# Designing against an aromatic ring among positive charges

How does a small helical protein hold a surface where an exposed aromatic ring sits among arginines and lysines, beside loops that offer mostly backbone? The ring wants oily or flat company, the charged groups want acids or hydrogen bonds, and the two demands lie only a few residues apart. A binder has to meet both with the same pair of helices.

The target is a dinitrogenase iron-molybdenum cofactor biosynthesis domain-containing protein from a Desulfobulbaceae bacterium. The structures and the effects on binding described here are all estimates from modelling, and no experiment has tested them.

Target sequence: MKKNAPYRSPPTGGKTMTTTAIALFGTRVSPRFDCAQDFMVITTADNAVTEQHTETIREPMPVLKVRRLAALKVNTLICGGIDESSREYLRSHGITVIANKKGQATDAVTSYLSSPAPA

Starting design, an 89-residue minibinder: SFAEEVEKHLSEYVLLVKNPKEYLAKFKKVLSFDEKISIAEKTIKVKGKLIEIRDLFKKGLSEENQDKIMNLVEDIMQIMSKIEKIAQQ

In the model, the binder's helices 1 and 4 face the target. Helix 1 places Phe2, Glu5, Val6 and His9 against the target's Phe25, while Glu12 pairs with the target's Arg32. Helix 4 brings Asp67, Asn71 and Glu74 to the target's Arg28, and Met70, Val73 and Met77 to its Pro31. Further along helix 4, Glu74, Gln78 and Ser81 reach the loops around the target's Asn100 and Gly103. Each design below changes one or two residues of the parent, which is the best design so far.

## Around the target's Phe25

Q: The first design combines E5D on helix 1 with M70F on helix 4. In the parent, the binder's Glu5 lies against the target's Phe25, and its Met70 touches the target's Phe25, Arg28 and Pro31. Can a shorter acid and an aromatic ring do the same work?

A: Predicted affinity decreases sharply, so the parent stays. Phe70 keeps all three of Met70's contacts, and Asp5 still touches Phe25 while adding a hydrogen bond to the backbone of the target's Gly26. But Asp5 also sits near the target's Asp38, a like charge, and the binder shifts, costing His9 and Tyr13 their contacts with Arg32. The repulsion may contribute, though the two substitutions cannot be separated.

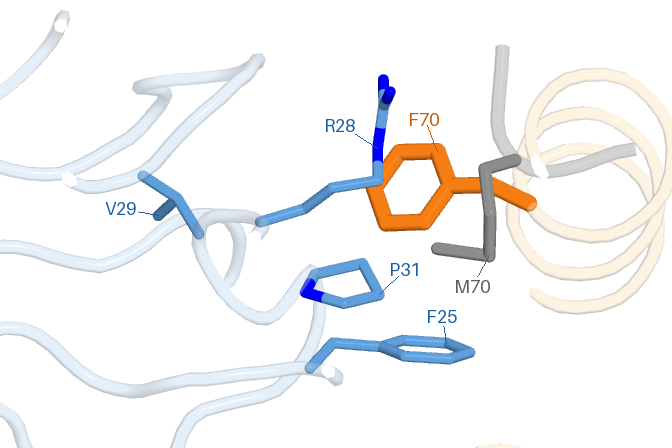
M70F beside the target's Phe25, Arg28 and Pro31, with the old side chain in gray, the new one in orange and the target's residues in blue. In every panel, a dashed line is a polar contact in that particular model; only those that persist from model to model count as bonds in the text.

Q: The next design makes one substitution, E5I. Glu5 touches only the target's Phe25, an oily ring. Would an oily side chain suit it better?

A: It does not in the model: predicted affinity falls by a large margin, and the parent is kept. Ile5 still rests against Phe25, so the listed contact is unchanged. Perhaps this position favors a side chain that carries charge as well as touching the ring, but the contacts alone do not show why the loss is so large.

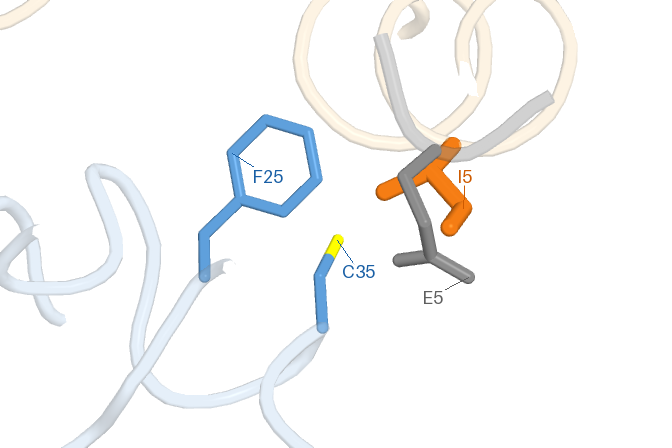
E5I beside the target's Phe25 and Cys35.

Q: Now position 5 receives the opposite charge, E5R, together with H9N. Glu5 touches Phe25 as before. The binder's His9 touches the target's Phe25, Pro31, Arg32 and Cys35, and hydrogen-bonds to Ser30, while its backbone bonds to Arg32. What happens when a base replaces the acid and a smaller amide replaces the histidine?

A: Predicted affinity rises clearly, and this design becomes the parent. Arg5 still lies against Phe25. Asn9 gives up Pro31 and Ser30 but keeps Phe25 and Cys35, and its side chain now hydrogen-bonds to the backbone of the target's Arg32. A likely reason is that arginine's long chain can cover a ring while its charge stays in water, and that asparagine's amide suits exposed backbone. Which substitution matters more is unknown.

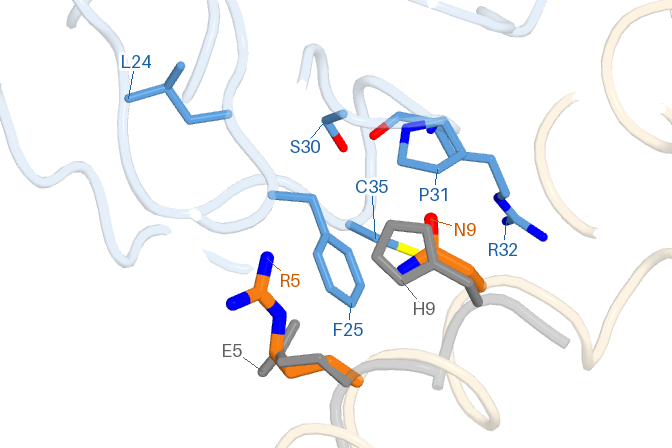
E5R and H9N beside the target's Phe25, Arg32 and Cys35.

## Helix 4 and the target's Arg28

Q: With Arg5 and Asn9 now in the parent, the next design pairs V6A on helix 1 with E74D on helix 4. The binder's Val6 touches Phe25. Its Glu74 forms a salt bridge with the target's Arg28, lies against Lys102 and hydrogen-bonds to the backbone of Gly103. Can both side chains be trimmed?

A: Predicted affinity drops steeply, and the parent is unchanged. The model no longer settles on a reliable placement, so no new contacts can be read. Alanine offers less oily surface, and aspartate, though still acidic, has a shorter reach; either could weaken the fit, and the pairing hides which does.

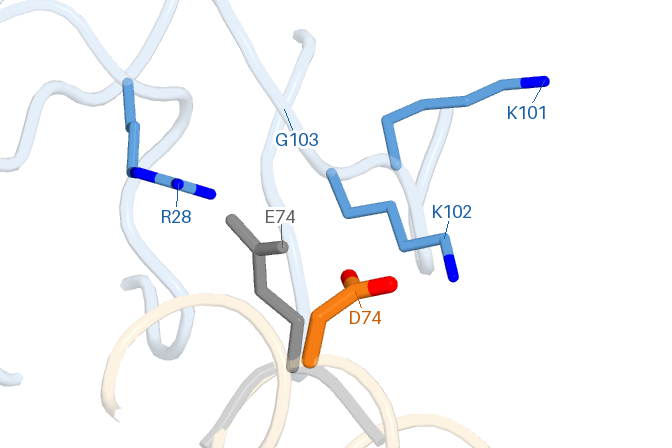
E74D laid onto the earlier design's pose, near the target's Arg28, Lys102 and Gly103.

Q: M70E, alone, puts an acid in the middle of helix 4. Met70 touches the target's Phe25, Arg28 and Pro31. Arg28 is positively charged, so could a glutamate here gain a partner?

A: The model gives a large decrease in predicted affinity, and the parent remains. No trustworthy arrangement emerges, so any new pairing with Arg28 is unsupported. The probable cost is polarity: a charged group replaces an oily one beside a ring and a proline.

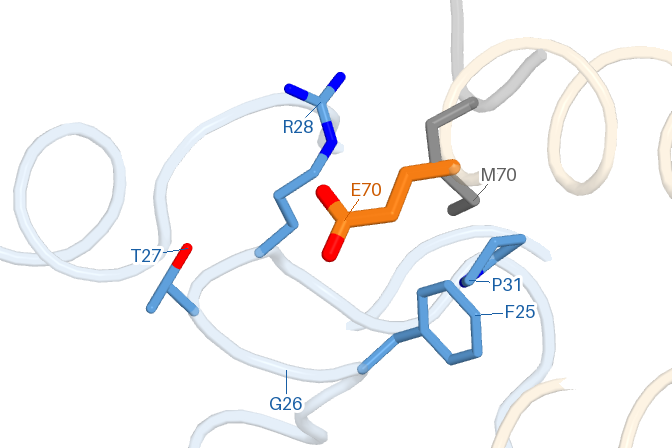
M70E near the target's Phe25, Arg28 and Pro31.

Q: Two substitutions meet next on the same helix, E74P and Q78N. Glu74 serves the target's Arg28, Lys102 and Gly103, as described above, and the binder's Gln78 hydrogen-bonds to the backbone of Asn100. How does the helix take a proline and a shorter amide?

A: Predicted affinity falls heavily, and the parent carries on. Again no dependable pose appears. Proline fits poorly within a helix and has no charge to offer Arg28, which probably accounts for much of the damage, although the contribution of Q78N cannot be told apart.

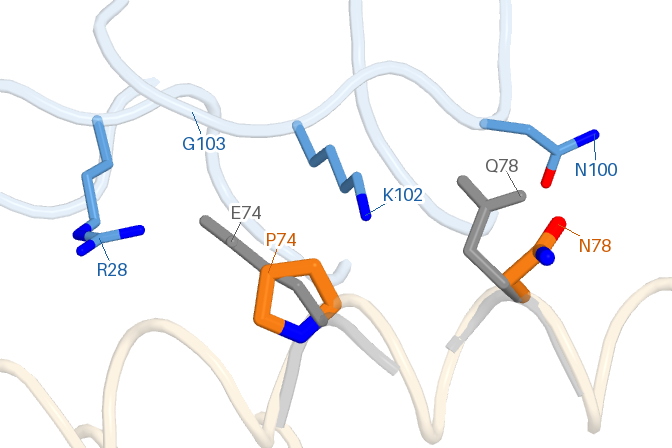
E74P and Q78N laid onto the earlier design's pose, near the target's Arg28, Asn100 and Lys102.

## Helix 2, set back from the target

Q: Y23D changes a residue on helix 2 that has no steady contact with the target. Does a residue so far from the action matter when a large aromatic becomes a small acid?

A: It does: predicted affinity decreases, though less drastically than in several designs above, and the parent holds. Asp23 has no steady contact either. The one listed difference is that the binder's Met77 no longer touches the target's Gly81. That hardly explains the result; an effect on the binder's own packing is possible but not shown.

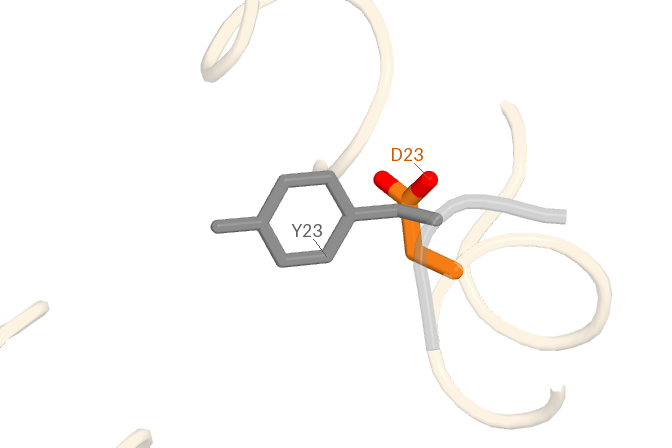
Y23D on the binder's helix 2, with no target residue close enough to be drawn.

Q: The neighboring substitution is L24F, at the binder's own Leu24, not the target's residue of the same number. It too lacks a steady target contact. What does a larger, aromatic side chain do here?

A: Predicted affinity increases clearly, and the design becomes the new parent. Phe24 makes no steady contact with the target, so the interface does not explain the gain. Better packing within the binder is one possibility, since phenylalanine stays oily while adding bulk.

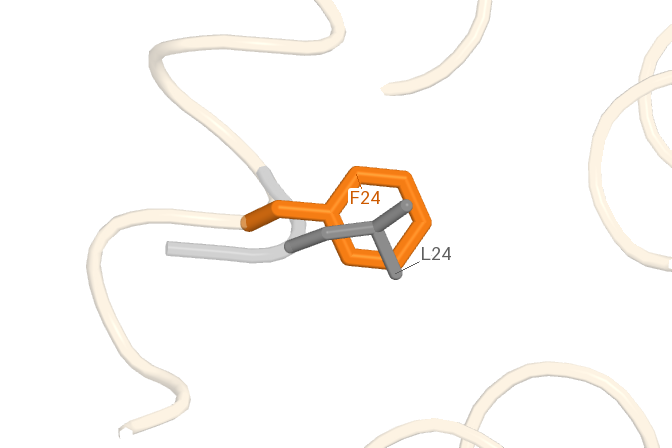
L24F on the binder's helix 2, with no target residue close enough to be drawn.

## Along helix 1

Q: The parent now carries Arg5, Asn9 and Phe24. The next design joins V6L and S11D. Val6 touches the target's Phe25, and the binder's Ser11 hydrogen-bonds to Arg32. Will a bulkier oily residue and a new acid strengthen these contacts?

A: Predicted affinity falls far below the parent's, which is retained. The binder takes up a different pose, in which Asp11 forms a salt bridge with the target's Arg67 and Leu6 has only a marginal contact with Val63. The added acid may favor another arginine over the intended site, but V6L could share the blame.

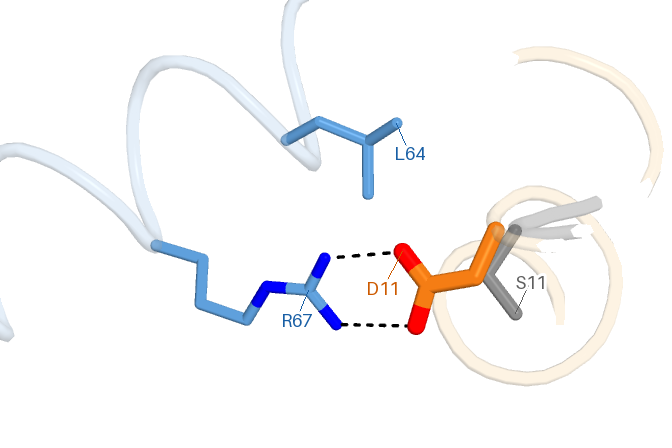
S11D in the new pose, with the old binder laid onto it, near the target's Leu64 and Arg67.

Q: L10D makes a bolder change one turn or so along. Leu10 comes only marginally close to the target's Arg32. Does an acid here find the arginine?

A: There is no sign of it. Predicted affinity drops by a wide margin, the model offers no reliable pose, and the parent stays. So slight a contact cannot account for this. Exchanging an oily residue for a charged one may disturb the helix's packing against the rest of the binder.

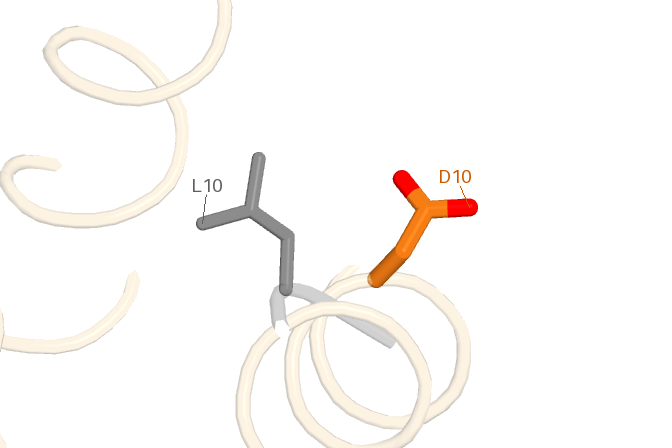
L10D laid onto the earlier design's pose, with no target residue close enough to be drawn.

Q: F2M works at the start of helix 1, where the binder's Phe2 rests against the target's Phe25. Methionine is also oily, but flexible and without a ring. Is that enough?

A: Not quite, it seems: predicted affinity falls plainly, and the parent is kept. Met2 has no steady contact with the target, and Asn9 also loses its touch on Phe25. A new salt bridge between the binder's Asp75 and the target's Lys102 does not make up for it. Ring against ring probably suits this spot better.

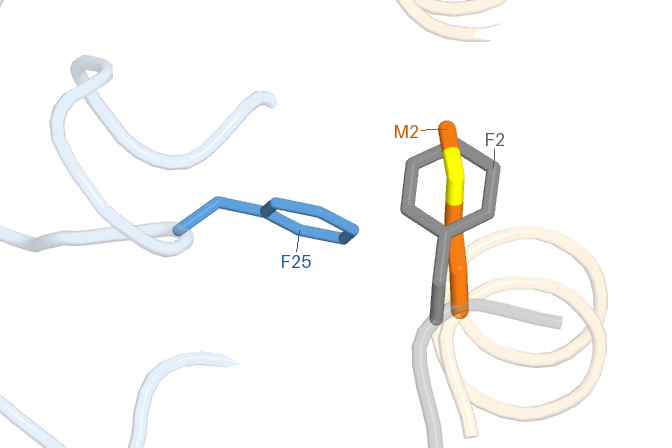
F2M beside the target's Phe25.

Q: R5Y returns to position 5, where Arg5 lies against Phe25. Would tyrosine, a flat ring with a hydroxyl, be a better neighbor?

A: The contacts improve, yet predicted affinity decreases greatly, and the parent survives. Tyr5 touches the target's Phe25, Pro31 and Cys35 and hydrogen-bonds to Ser30, while the binder's Glu12 gains a salt bridge with Arg32. In exchange, Val6 and Asn9 leave Phe25. Tyrosine may crowd them out, but the contact list does not explain so large a loss.

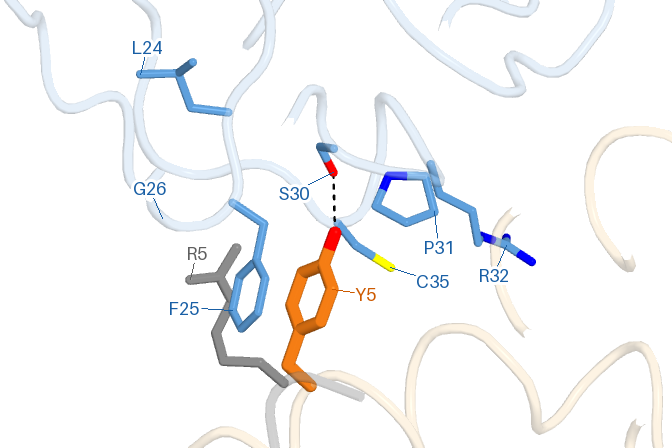
R5Y beside the target's Phe25, Ser30, Pro31 and Cys35.

## Both helices together

Q: On helix 4, N71W replaces a small amide with the largest natural side chain. The binder's Asn71 hydrogen-bonds to the target's Arg28. Can tryptophan find something better?

A: It finds something else. Trp71 touches the target's Pro31 and Arg32, but in a different pose, and predicted affinity falls sharply. The parent is unchanged. The likeliest reason is size: the bulky ring does not fit where asparagine did, and the bond to Arg28 goes with it.

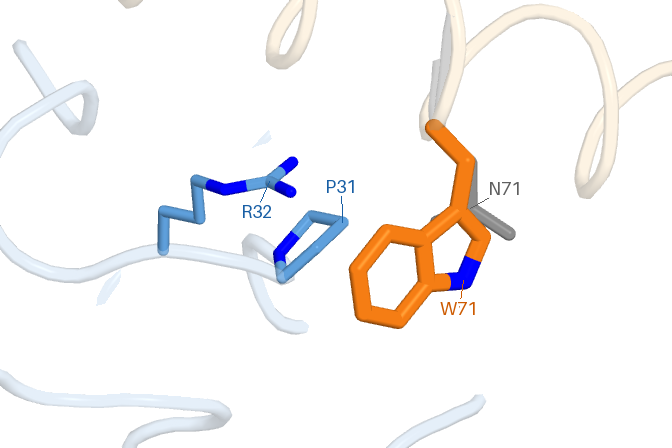
N71W in the new pose, with the old binder laid onto it, near the target's Pro31 and Arg32.

Q: N9S and E12D shorten two polar residues of helix 1. Asn9 touches the target's Phe25 and Cys35 and bonds to Arg32 through both its backbone and its side chain; Glu12 lies against Arg32. Does the helix tolerate the trimming?

A: Predicted affinity declines strongly, and the parent stands. Ser9 keeps only the bond from its own backbone to Arg32. Asp12 gains a salt bridge with Arg32, but the binder's Met77 leaves Gly80 and Asn100, and Gln78 leaves Lys102. Serine is probably too small to replace asparagine's contacts, though E12D may also play a part.

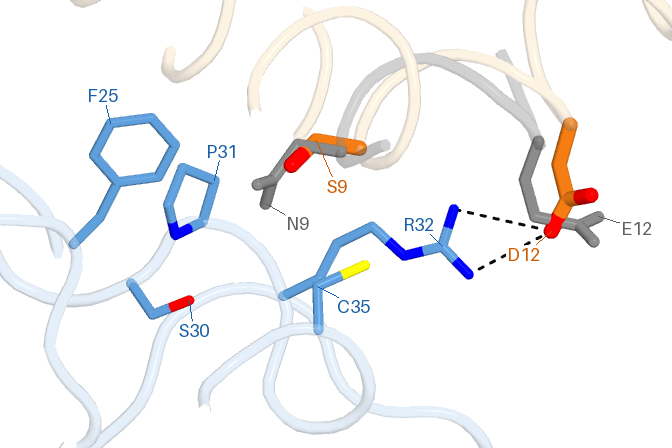
N9S and E12D beside the target's Phe25, Arg32 and Cys35.

Q: F2S revisits the first turn of helix 1, where Phe2 meets the target's Phe25. What if the ring gives way to a small, polar side chain?

A: Predicted affinity falls severely, and no reliable pose remains; the parent is kept. Serine has neither the size nor the oily surface to cover Phe25, which is the simplest explanation.

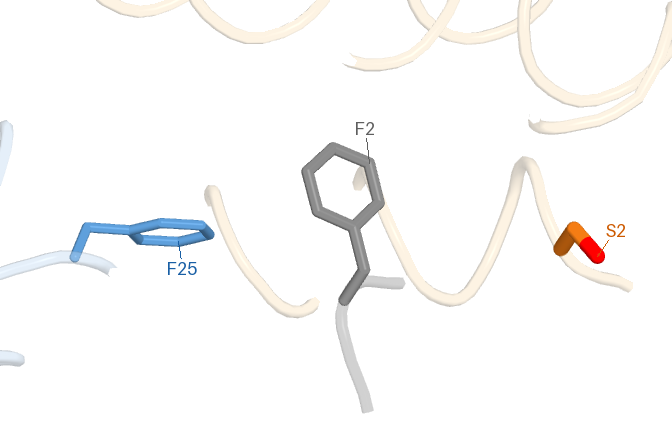
F2S laid onto the earlier design's pose, near the target's Phe25.

Q: D75E lengthens an acid on helix 4 without changing its charge. Asp75 is only marginally in contact with the target's Lys102. Could a longer reach secure it?

A: The prediction is a large loss of affinity, so the parent remains. Glu75 makes no steady contact. Glu12 gains a salt bridge with Arg32, while Lys8 loses the target's Cys35 and Ser81 loses its hydrogen bond to Asn100. These modest changes do not explain the size of the drop.

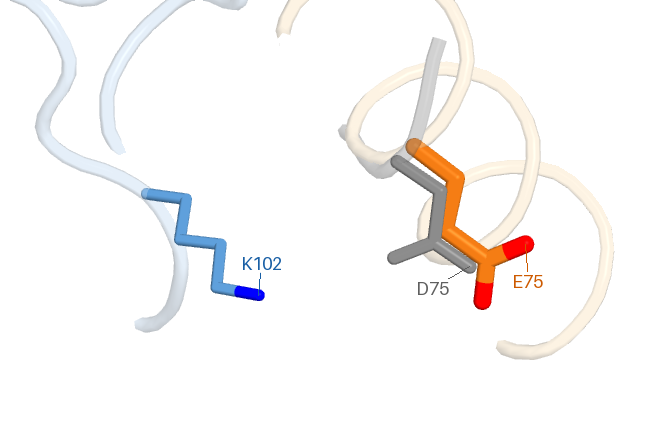
D75E near the target's Lys102.

## The best design

The best design is the parent carrying E5R, H9N and L24F. Its predicted affinity is far higher than that of the starting design.

Final design: SFAERVEKNLSEYVLLVKNPKEYFAKFKKVLSFDEKISIAEKTIKVKGKLIEIRDLFKKGLSEENQDKIMNLVEDIMQIMSKIEKIAQQ

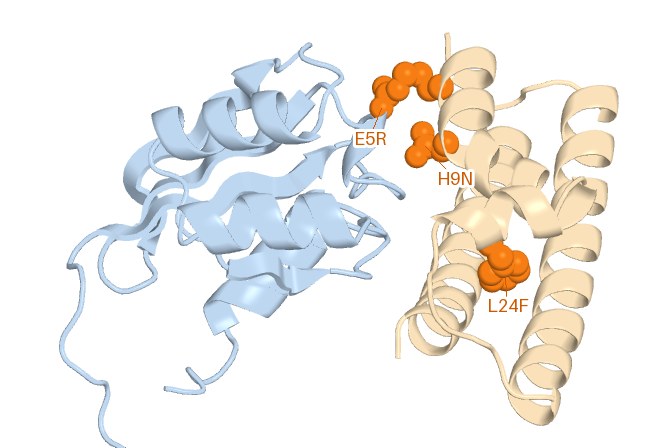
The whole final complex, with the target in pale blue, the binder in pale orange and the side chains that differ from the start as orange spheres.

## What this target wants from a binder

The predictions favor an oily, aromatic anchor at binder position 2 against the target's Phe25: methionine loses ground there, and serine loses much more. Position 5 seems to want arginine. Isoleucine and tyrosine both touch Phe25 and still fare badly, so contact with the ring is not a sufficient guide. Asparagine at position 9 looks well suited to the backbone of the target's Arg32, but it was only ever changed alongside another residue, so its own share is uncertain. The same caution covers Val6 and Glu12.

On helix 4, the predictions favor an oily, flexible methionine at position 70 and disfavor a charge there; phenylalanine was tried only together with E5D. Position 71 wants a small amide near the target's Arg28, not a bulky ring. Position 74 appears to need a glutamate that reaches Arg28 and Gly103, though both of its replacements came with a second substitution.

Residues with little or no target contact also deserve care. The predictions favor phenylalanine at position 24 and disfavor acids at positions 10 and 23, and even a longer acid at position 75 is costly. Above all, a new salt bridge or an extra contact is no promise of tighter predicted binding, especially if the helices must move to make it.